Q: What chemical problem does this site pose for a binder?

A: The target is a restriction endonuclease type IV Mrr domain-containing protein from a Thermoprotei archaeon, possibly just one domain of it. The site sets aromatic and aliphatic side chains on helices beside glutamates, so a binder must cover greasy surface while accommodating negative charge. All structures and changes in binding described here are computed, not measured.

Q: The binder is a nanobody, and numbering runs sequentially along each chain.

The target is: MKNLVVDLVAQELLKRGLSVERSKSISGVSGVEHVFDVVGVKDGEVVLAVDCLEGLADQTSIVSLWLKLFDTEISKYVLVVAGEISSEAERMIEEFEIKVLSFSADDVDGFSRSFEELLEVL

The starting nanobody is: QVQLVESGGGLVQAGGSLRLSCAASGINFMFAAVAWYRQDPGKQRALVARIVLDDTTRYDDSVKGRFTISRDNAKNTVHLQMNSLKPEDTAVYYCNAFRPMRRENYWGQGTQVTVSS

The predicted pose of the binder on its target:
């Protein structure tokens, strides 16, 4: 399921004229290396990062994500959840203002449309 | 509206201690990176201590072992315990909160710390 999400994201970023890198390691200001599932690059700069989380997005997942985004200084970011989000994680996502999309293999076209719409407002 | 209010500054003899406090409204410190900065006359603000969501801390080398940052999420406050103070610790100290996804910094008004020899 993650591979399909990554492919769909990559196709849309390429259509918009971005270079795409998969499983991209980005060094944080701490010196720690962080991996993003897909990044869009323009003029040598990362302009968007996307991760896909399969299964349950819980509080621990969102804390770890916040720390990764803080350390890499990336603010143009989308989390794709192929699964469930706990109530605690939903509150944290809202408070942190992380952009989140749901993915289901039963509605690939719906996901692609939602991702395209999100890119228009980023 | 975000407001940060510092307290606890003042005049102290070298070797003494102070405890700075910062109370927040309009922002929840639980969901932000929270820090203390200092400013010397004519210079940019410099990081002294920071605490992030998992309570991981970072300190300027000059204050390691002497200063401790802590957070009380129930009271929405952050503290800086300043021990073994030196005259070179004299500065205005600022509370800072940062929201990474907004790229926004919020600042208090500052509190003067003066350490006499």
């Amino acid at each position: 399921m993650k591979n399909l999400v990554v492919d769909l994201v990559a196709q849309e970023l390429l259509k918009r004229g971005l270079s795409v890198e998969r499983s991209k390691s980005i060094s944080g200001v701490s010196g720690v290396e962080h991996v993003f599932d897909v990044v869009g690059v323009k003029d040598g700069e990362v302009v968007l990062a996307v991760d896909c989380l399969e299964g349950l997005a819980d509080q621990t997942s969102i804390v770890s994500l916040w720390l990764k985004l803080f350390d890499t200084e990336i603010s143009k970011y989308v989390l794709v959840v192929a699964g469930e989000i706990s109530s605690e994680a939903e509150r944290m996502i809202e408070e942190f203002e992380i952009k989140v999309l749901s993915f289901s293999a039963d509605d690939v076209d719906g996901f692609s449309r939602s991702f395209e719409e999100l890119l228009e407002v980023l | 509206q975000v407001q940060l209010v510092e307290s606890g500054g003042g005049l102290v003899q070298a070797g003494g201690s102070l405890r700075l406090s910062c109370a927040a409204s309009g922002i929840n410190f639980m969901f932000a990176a929270v820090a203390w900065y200092r400013q010397d006359p004519g210079k940019q603000r410099a990081l002294v201590a920071r605490i992030v969501l998992d309570d991981t801390t970072r300190y300027d080398d000059s204050v390691k072992g002497r200063f401790t940052i802590s957070r009380d999420n129930a009271k929405n406050t952050v503290h800086l315990q300043m021990n073994s103070l030196k005259p070179e610790d004299t500065a205005v100290y600022y509370c800072n909160a940062f929201r990474p996804m907004r790229r926004e910094n919020y600042w208090g008004q500052g509190t003067q710390v003066t350490v006499s020899s």

Where do they meet?

A: The binder's CDR1 and CDR2 lie against the target's helical Trp66, Leu67, Phe70, Glu95 and Phe96. CDR3 shares Trp66 and Phe70 and extends to the target's Leu69 and its loop residues Ser75 and Glu97.

Q: After Ala33→Ile in CDR1 and Met101→Tyr in CDR3, how well is the nanobody predicted to bind?

A: Probably far less well than before. Ala33 sits against the target's Trp66 and Phe70, and Met101 against its Leu69, Ser75 and Glu97. Both replacements are bulkier and may crowd the interface, but with no reliable pose, the blame cannot be divided.

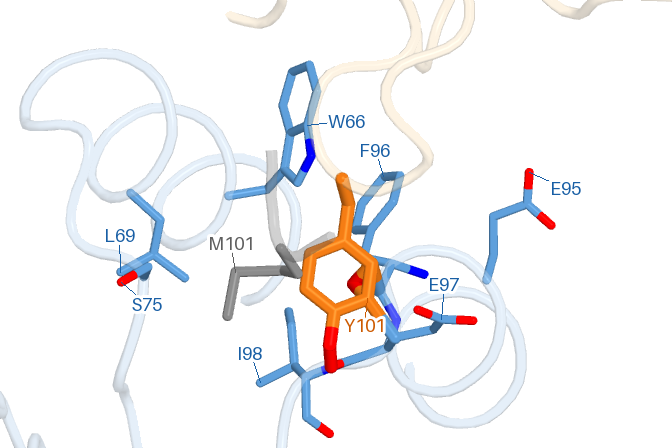
Met101→Tyr near the target's Leu69, Ser75 and Glu97, with the old side chain gray, the new one orange and target residues blue. Dashes in these pictures mark polar contacts in a single prediction; only those that persist from model to model count as bonds in the text.

Q: Is Ala33→Val alone predicted to be favourable or unfavourable for binding?

A: Strongly unfavourable, and again no dependable pose emerges. The space against the target's Trp66 and Phe70 seems to fit a methyl group but not a branched side chain, which would also account for the isoleucine result.

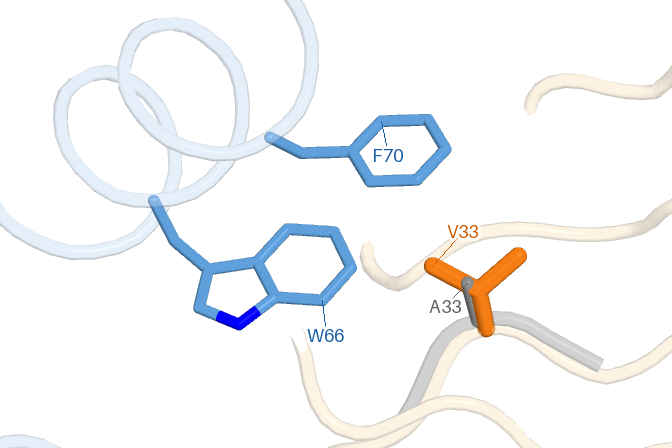
Ala33→Val beside the target's Trp66 and Phe70.

Q: Do Leu53→Trp in CDR2 and Arg102→Phe in CDR3 render the binder less effective in the prediction?

A: Yes, much less effective. Leu53 rests on the target's Trp66 and Phe96, and Arg102 forms a salt bridge with its Glu97. Tryptophan may be too large, and phenylalanine cannot pair with a charge. The variant's placement is uncertain, and either could be responsible.

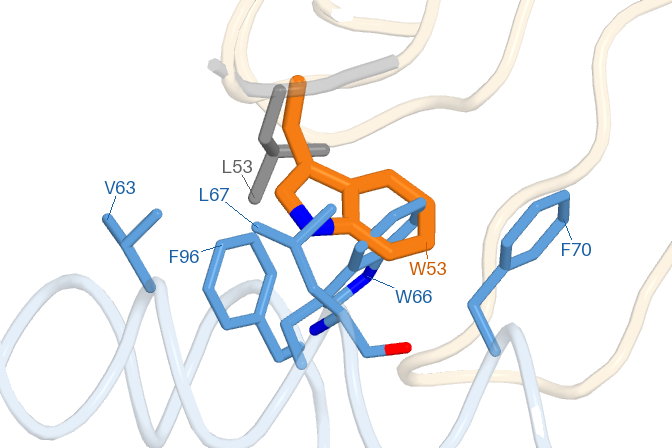
Leu53→Trp near the target's Trp66, Leu67 and Phe96, with the variant overlaid on the earlier pose.

Q: Is the Arg103→Thr variant, in CDR3, expected to be a stronger binder than the starting design or a weaker one?

A: A far weaker one. Arg103 lies against the target's Ser75, and threonine has neither its reach nor its charge. Either might matter, but the variant yields no trustworthy pose to examine.

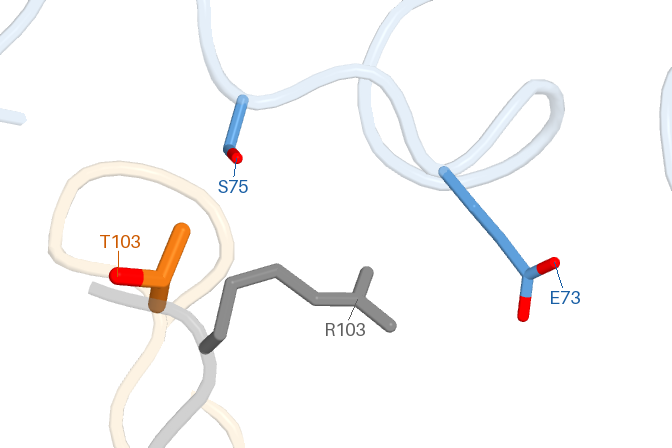
Arg103→Thr near the target's Glu73 and Ser75, superimposed on the earlier pose.

Q: Does Arg99→Lys in CDR3 improve predicted binding?

A: Yes, greatly, and this becomes the current lead. Arg99 has no consistent contact with the target, whereas Lys99 makes a salt bridge to the target's Glu97. Both residues are positive, so the gain presumably comes from how lysine's smaller charged tip fits.

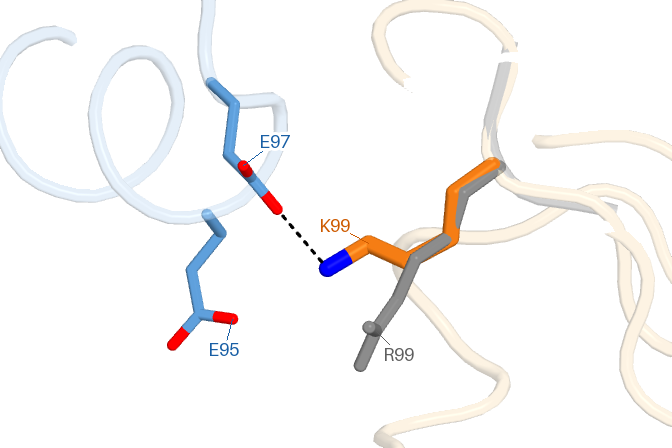
Arg99→Lys beside the target's Glu95 and Glu97.

Q: After Lys99→Asp and Arg103→Asn, how well should it bind?

A: Probably far less well than the current lead, and no clear pose is found. Aspartate puts a negative charge where lysine pairs with the target's Glu97, while asparagine shortens the side chain that meets its Ser75. Both are plausible causes.

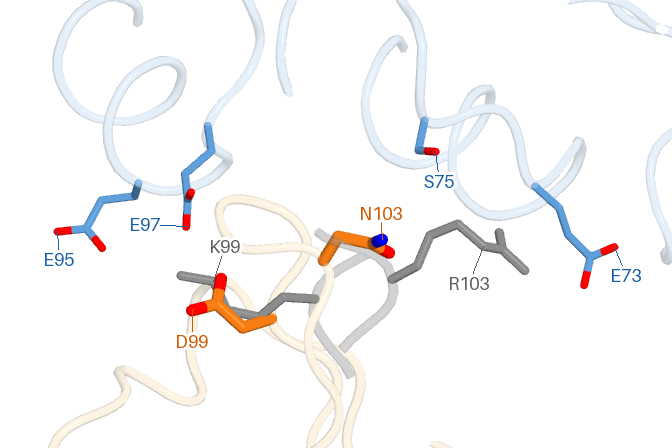
Arg103→Asn and Lys99→Asp near the target's Glu73, Ser75, Glu95 and Glu97, laid over the earlier pose.

Q: Are Ala32→Tyr in CDR1 and Arg103→Tyr favourable or unfavourable for predicted binding?

A: Very unfavourable. Tyr32 only grazes the target's Trp66, as alanine does, and Tyr103 loses the contact with its Ser75. The binder's Lys99 and Met101 also let go of the target's Glu97. Lys99 picks up the target's Phe96 and Glu95 backbone, and Pro100 its Leu69, but these apparently do not compensate.

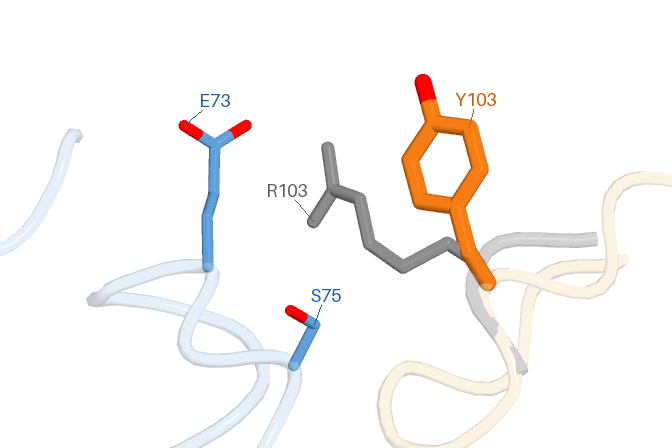
Arg103→Tyr near the target's Glu73 and Ser75.

Q: Are Val52→Ile and Thr56→Ile, both in CDR2, expected to make the binder less effective?

A: No, more effective, and both join the current lead. Ile52 keeps the target's Trp66 and Phe70 but gives up its Leu67. Ile56 now covers that leucine, whereas threonine makes no steady contact. Nearby packing rearranges, and the binder's Lys99 gains a hydrogen bond to the target's Glu95 backbone. Better hydrophobic cover is a reasonable explanation, though neither mutation is tested alone.

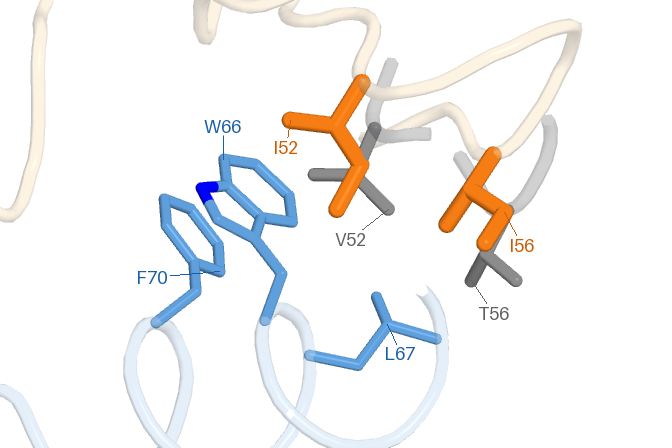
Val52→Ile and Thr56→Ile by the target's Trp66, Leu67 and Phe70.

Q: With Ile52→Asn and Leu53→Ile, is the prediction a stronger binder than the current lead or a weaker one?

A: A weaker one. Asn52 still meets the target's Trp66 and Phe70, and Ile53 adds its Val63 and Phe96. However, the binder's Ile56 leaves the target's Leu67, and Lys99 loses its hydrogen bond. Burying a polar amide against aromatic rings may cost more than the added packing returns.

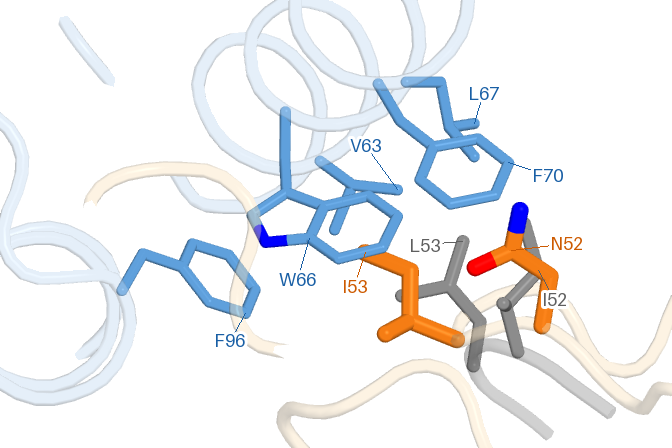
Leu53→Ile and Ile52→Asn among the target's Val63, Trp66, Leu67, Phe70 and Phe96.

Q: Does Arg103→Gly improve binding in the prediction?

A: No, it makes binding worse. Removing the side chain removes the contact with the target's Ser75. Together with the other replacements here, this suggests that arginine's long, charged side chain suits this loop, which also carries the target's Glu73.

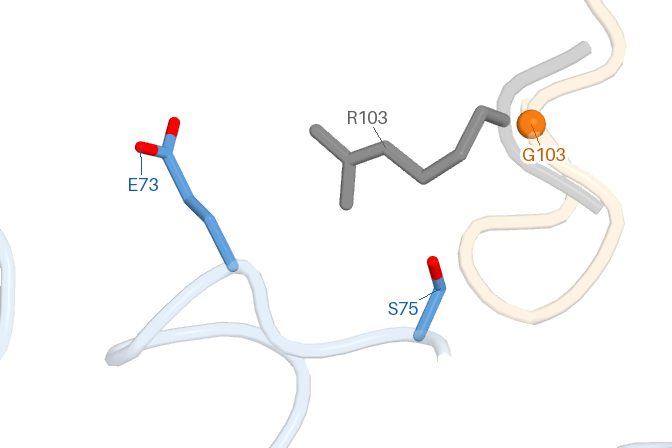
Arg103→Gly near the target's Glu73 and Ser75.

Q: After Phe31→Leu in CDR1 and Arg102→Glu, what binding is expected?

A: Probably much poorer than before, with no convincing pose. Leucine offers less surface than Phe31 to the target's Glu95 and Phe96. Glutamate replaces the salt bridge to the target's Glu97 with likely repulsion. Their separate effects are unknown.

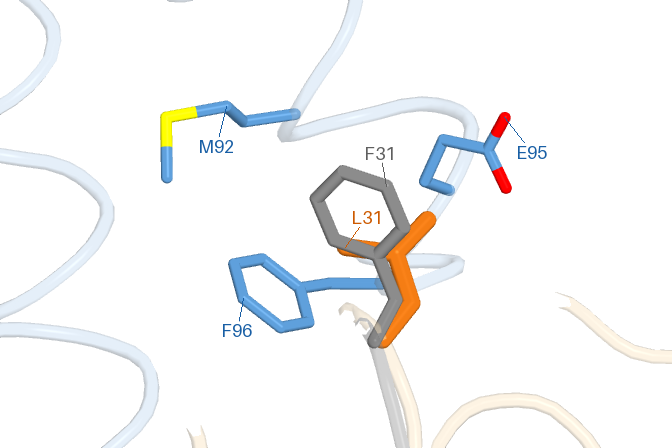
Phe31→Leu near the target's Met92, Glu95 and Phe96, with the variant placed on the earlier pose.

Q: Are Phe31→Gly and Lys99→Trp computed to be favourable or unfavourable?

A: Highly unfavourable. Gly31 only brushes the target's Trp66, Glu95 and Phe96. Trp99 finds no lasting partner, forfeiting both the hydrogen bond to the target's Glu95 and the salt bridge to its Glu97. The binder's Met30 moves onto Glu95, seemingly a poor substitute.

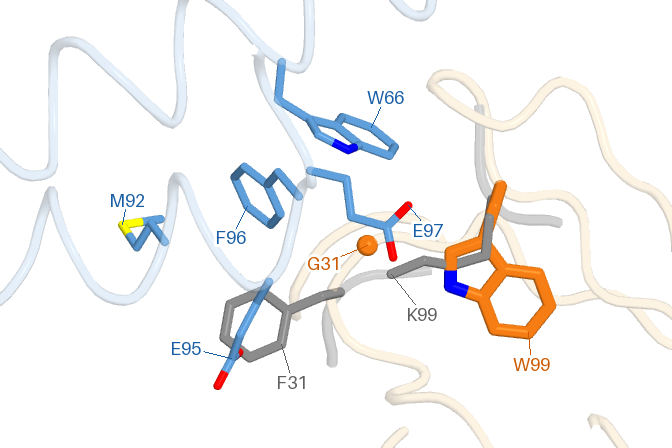
Phe31→Gly and Lys99→Trp near the target's Trp66, Glu95, Phe96 and Glu97.

Q: Do Leu53→Pro and, in CDR3, Pro100→Leu leave the binder less effective, as modelled?

A: No, more effective, and this pair enters the current lead. Pro53 keeps the target's Trp66 and trades its Leu67 for Phe96. Leu100 retains the target's Trp66 and Phe70 and also reaches Leu69. The binder's Ile52, Asp54 and Phe98 gain the target's Leu67, Val63 and Phe70, respectively. The hydrophobic face appears more fully covered, though the credit cannot be split.

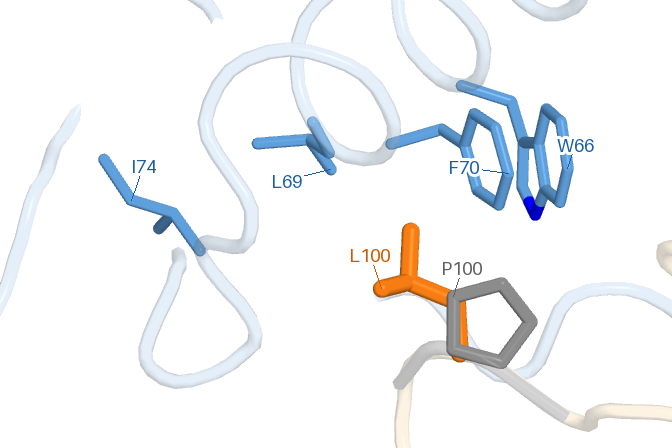
Pro100→Leu beside the target's Trp66, Leu69, Phe70 and Ile74.

Q: Do Asp54→Glu in CDR2 and Arg102→Tyr give a stronger or a weaker predicted binder than the current lead?

A: A weaker one. Glu54 touches the target's Val63 just as aspartate does. Tyr102 stays against the target's Glu97 but cannot form a salt bridge. The binder's Lys99 pairs with that glutamate while losing its hydrogen bond to the target's Glu95. Losing arginine's charge is a plausible cause, but it is not isolated.

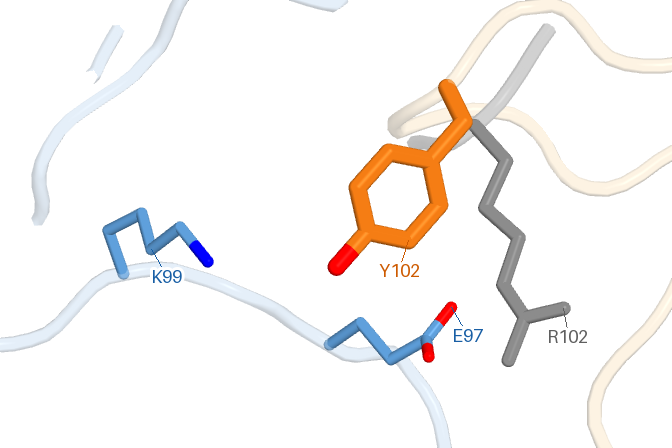
Arg102→Tyr near the target's Glu97 and the target's own Lys99.

Q: Does Asp54→Gly improve predicted binding?

A: No, it makes binding much worse. The contact with the target's Val63 disappears, Gly54 merely skims its Leu67, and the whole binder shifts. Phe31 moves from the target's Glu95 to Trp66, while the binder's Arg50 and Ile52 lose the target's Phe70 and Trp66, respectively. Glycine's flexibility may unsettle CDR2, since one small contact hardly explains so much.

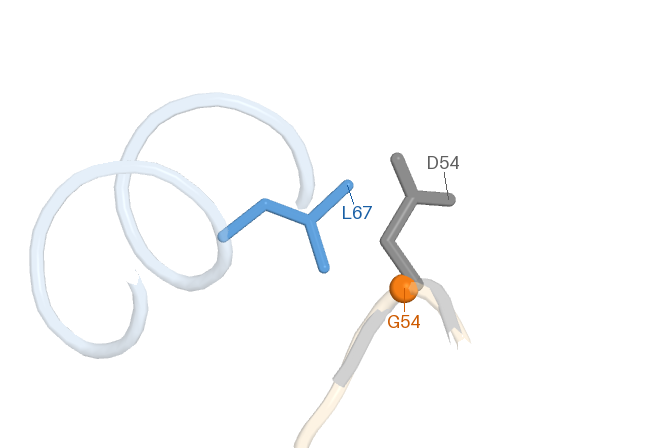
Asp54→Gly near the target's Leu67, with the old binder overlaid on the new pose.

Q: After Arg58→Asn in CDR2 and Phe98→Tyr in CDR3, how well is it expected to bind?

A: Probably about as well as before, so the current lead stays. Neither residue at position 58 engages the target consistently. Tyr98 meets the target's Phe70 as phenylalanine does, suggesting that the added hydroxyl is tolerated.

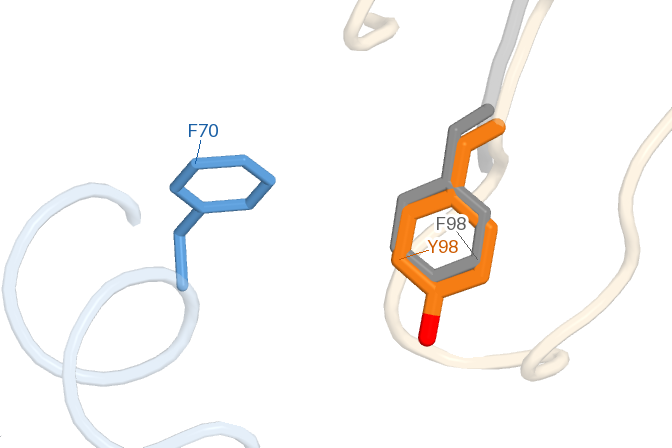
Phe98→Tyr beside the target's Phe70.

Q: Are Ile56→Val and Phe98→Ser favourable or unfavourable for predicted binding?

A: Strongly unfavourable, with no reliable pose. Valine shortens the side chain covering the target's Leu67, and serine removes the ring against its Phe70. Both probably reduce hydrophobic burial, in unknown shares.

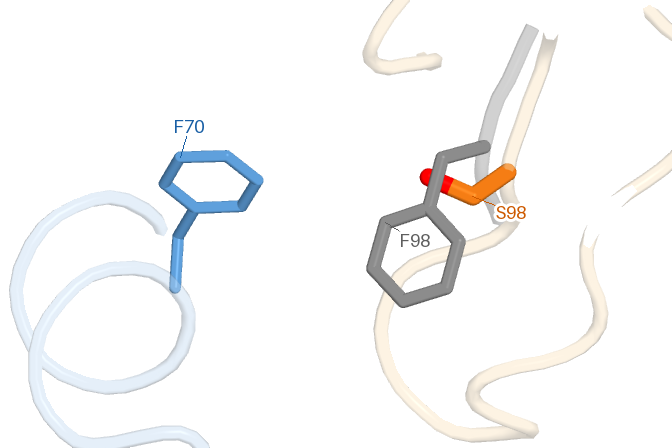
Phe98→Ser beside the target's Phe70.

Q: Which design comes out best overall?

A: The one carrying Val52→Ile, Leu53→Pro, Thr56→Ile, Arg99→Lys and Pro100→Leu. It is predicted to bind far better than the start, with a confidently modelled interface.

Its sequence is: QVQLVESGGGLVQAGGSLRLSCAASGINFMFAAVAWYRQDPGKQRALVARIIPDDITRYDDSVKGRFTISRDNAKNTVHLQMNSLKPEDTAVYYCNAFKLMRRENYWGQGTQVTVSS

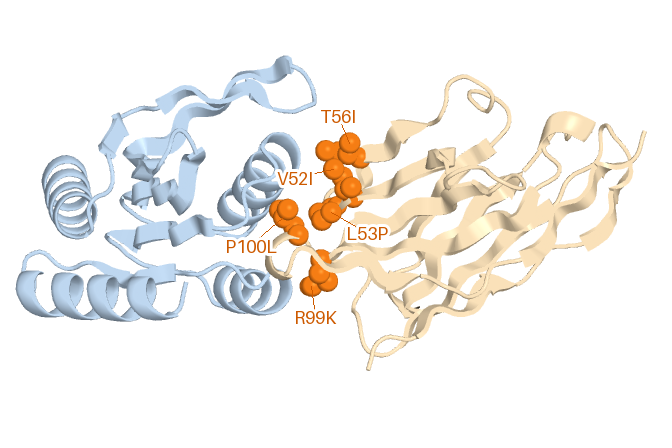
The whole final complex, with the target pale blue, the binder pale orange and side chains that differ from the start as orange spheres.

Q: What does this target want from a binder?

A: The predictions favour close hydrophobic cover of the target's Trp66, Leu67, Leu69 and Phe70. The binder supplies this with Ile52, Pro53, Ile56, Leu100 and an aromatic ring at 98, helped by Arg50 and Met101. Its Phe31 covers the neighbouring helix around the target's Met92 and Phe96, and position 33 appears to need alanine's small size.

At the acidic edge, they favour long, positive side chains. In the final model, the binder's Lys99 hydrogen-bonds to the target's Glu95 backbone, Arg102 pairs with its Glu97, and Arg103 meets its Ser75 and Glu73 backbone.

Single mutations argue against branching at binder position 33, glycine at 54 and shortening Arg103. Paired mutations suggest, less firmly, avoiding a polar residue at 52, smaller side chains at 31, 56 or 98, and neutral or acidic residues at 99 or 102.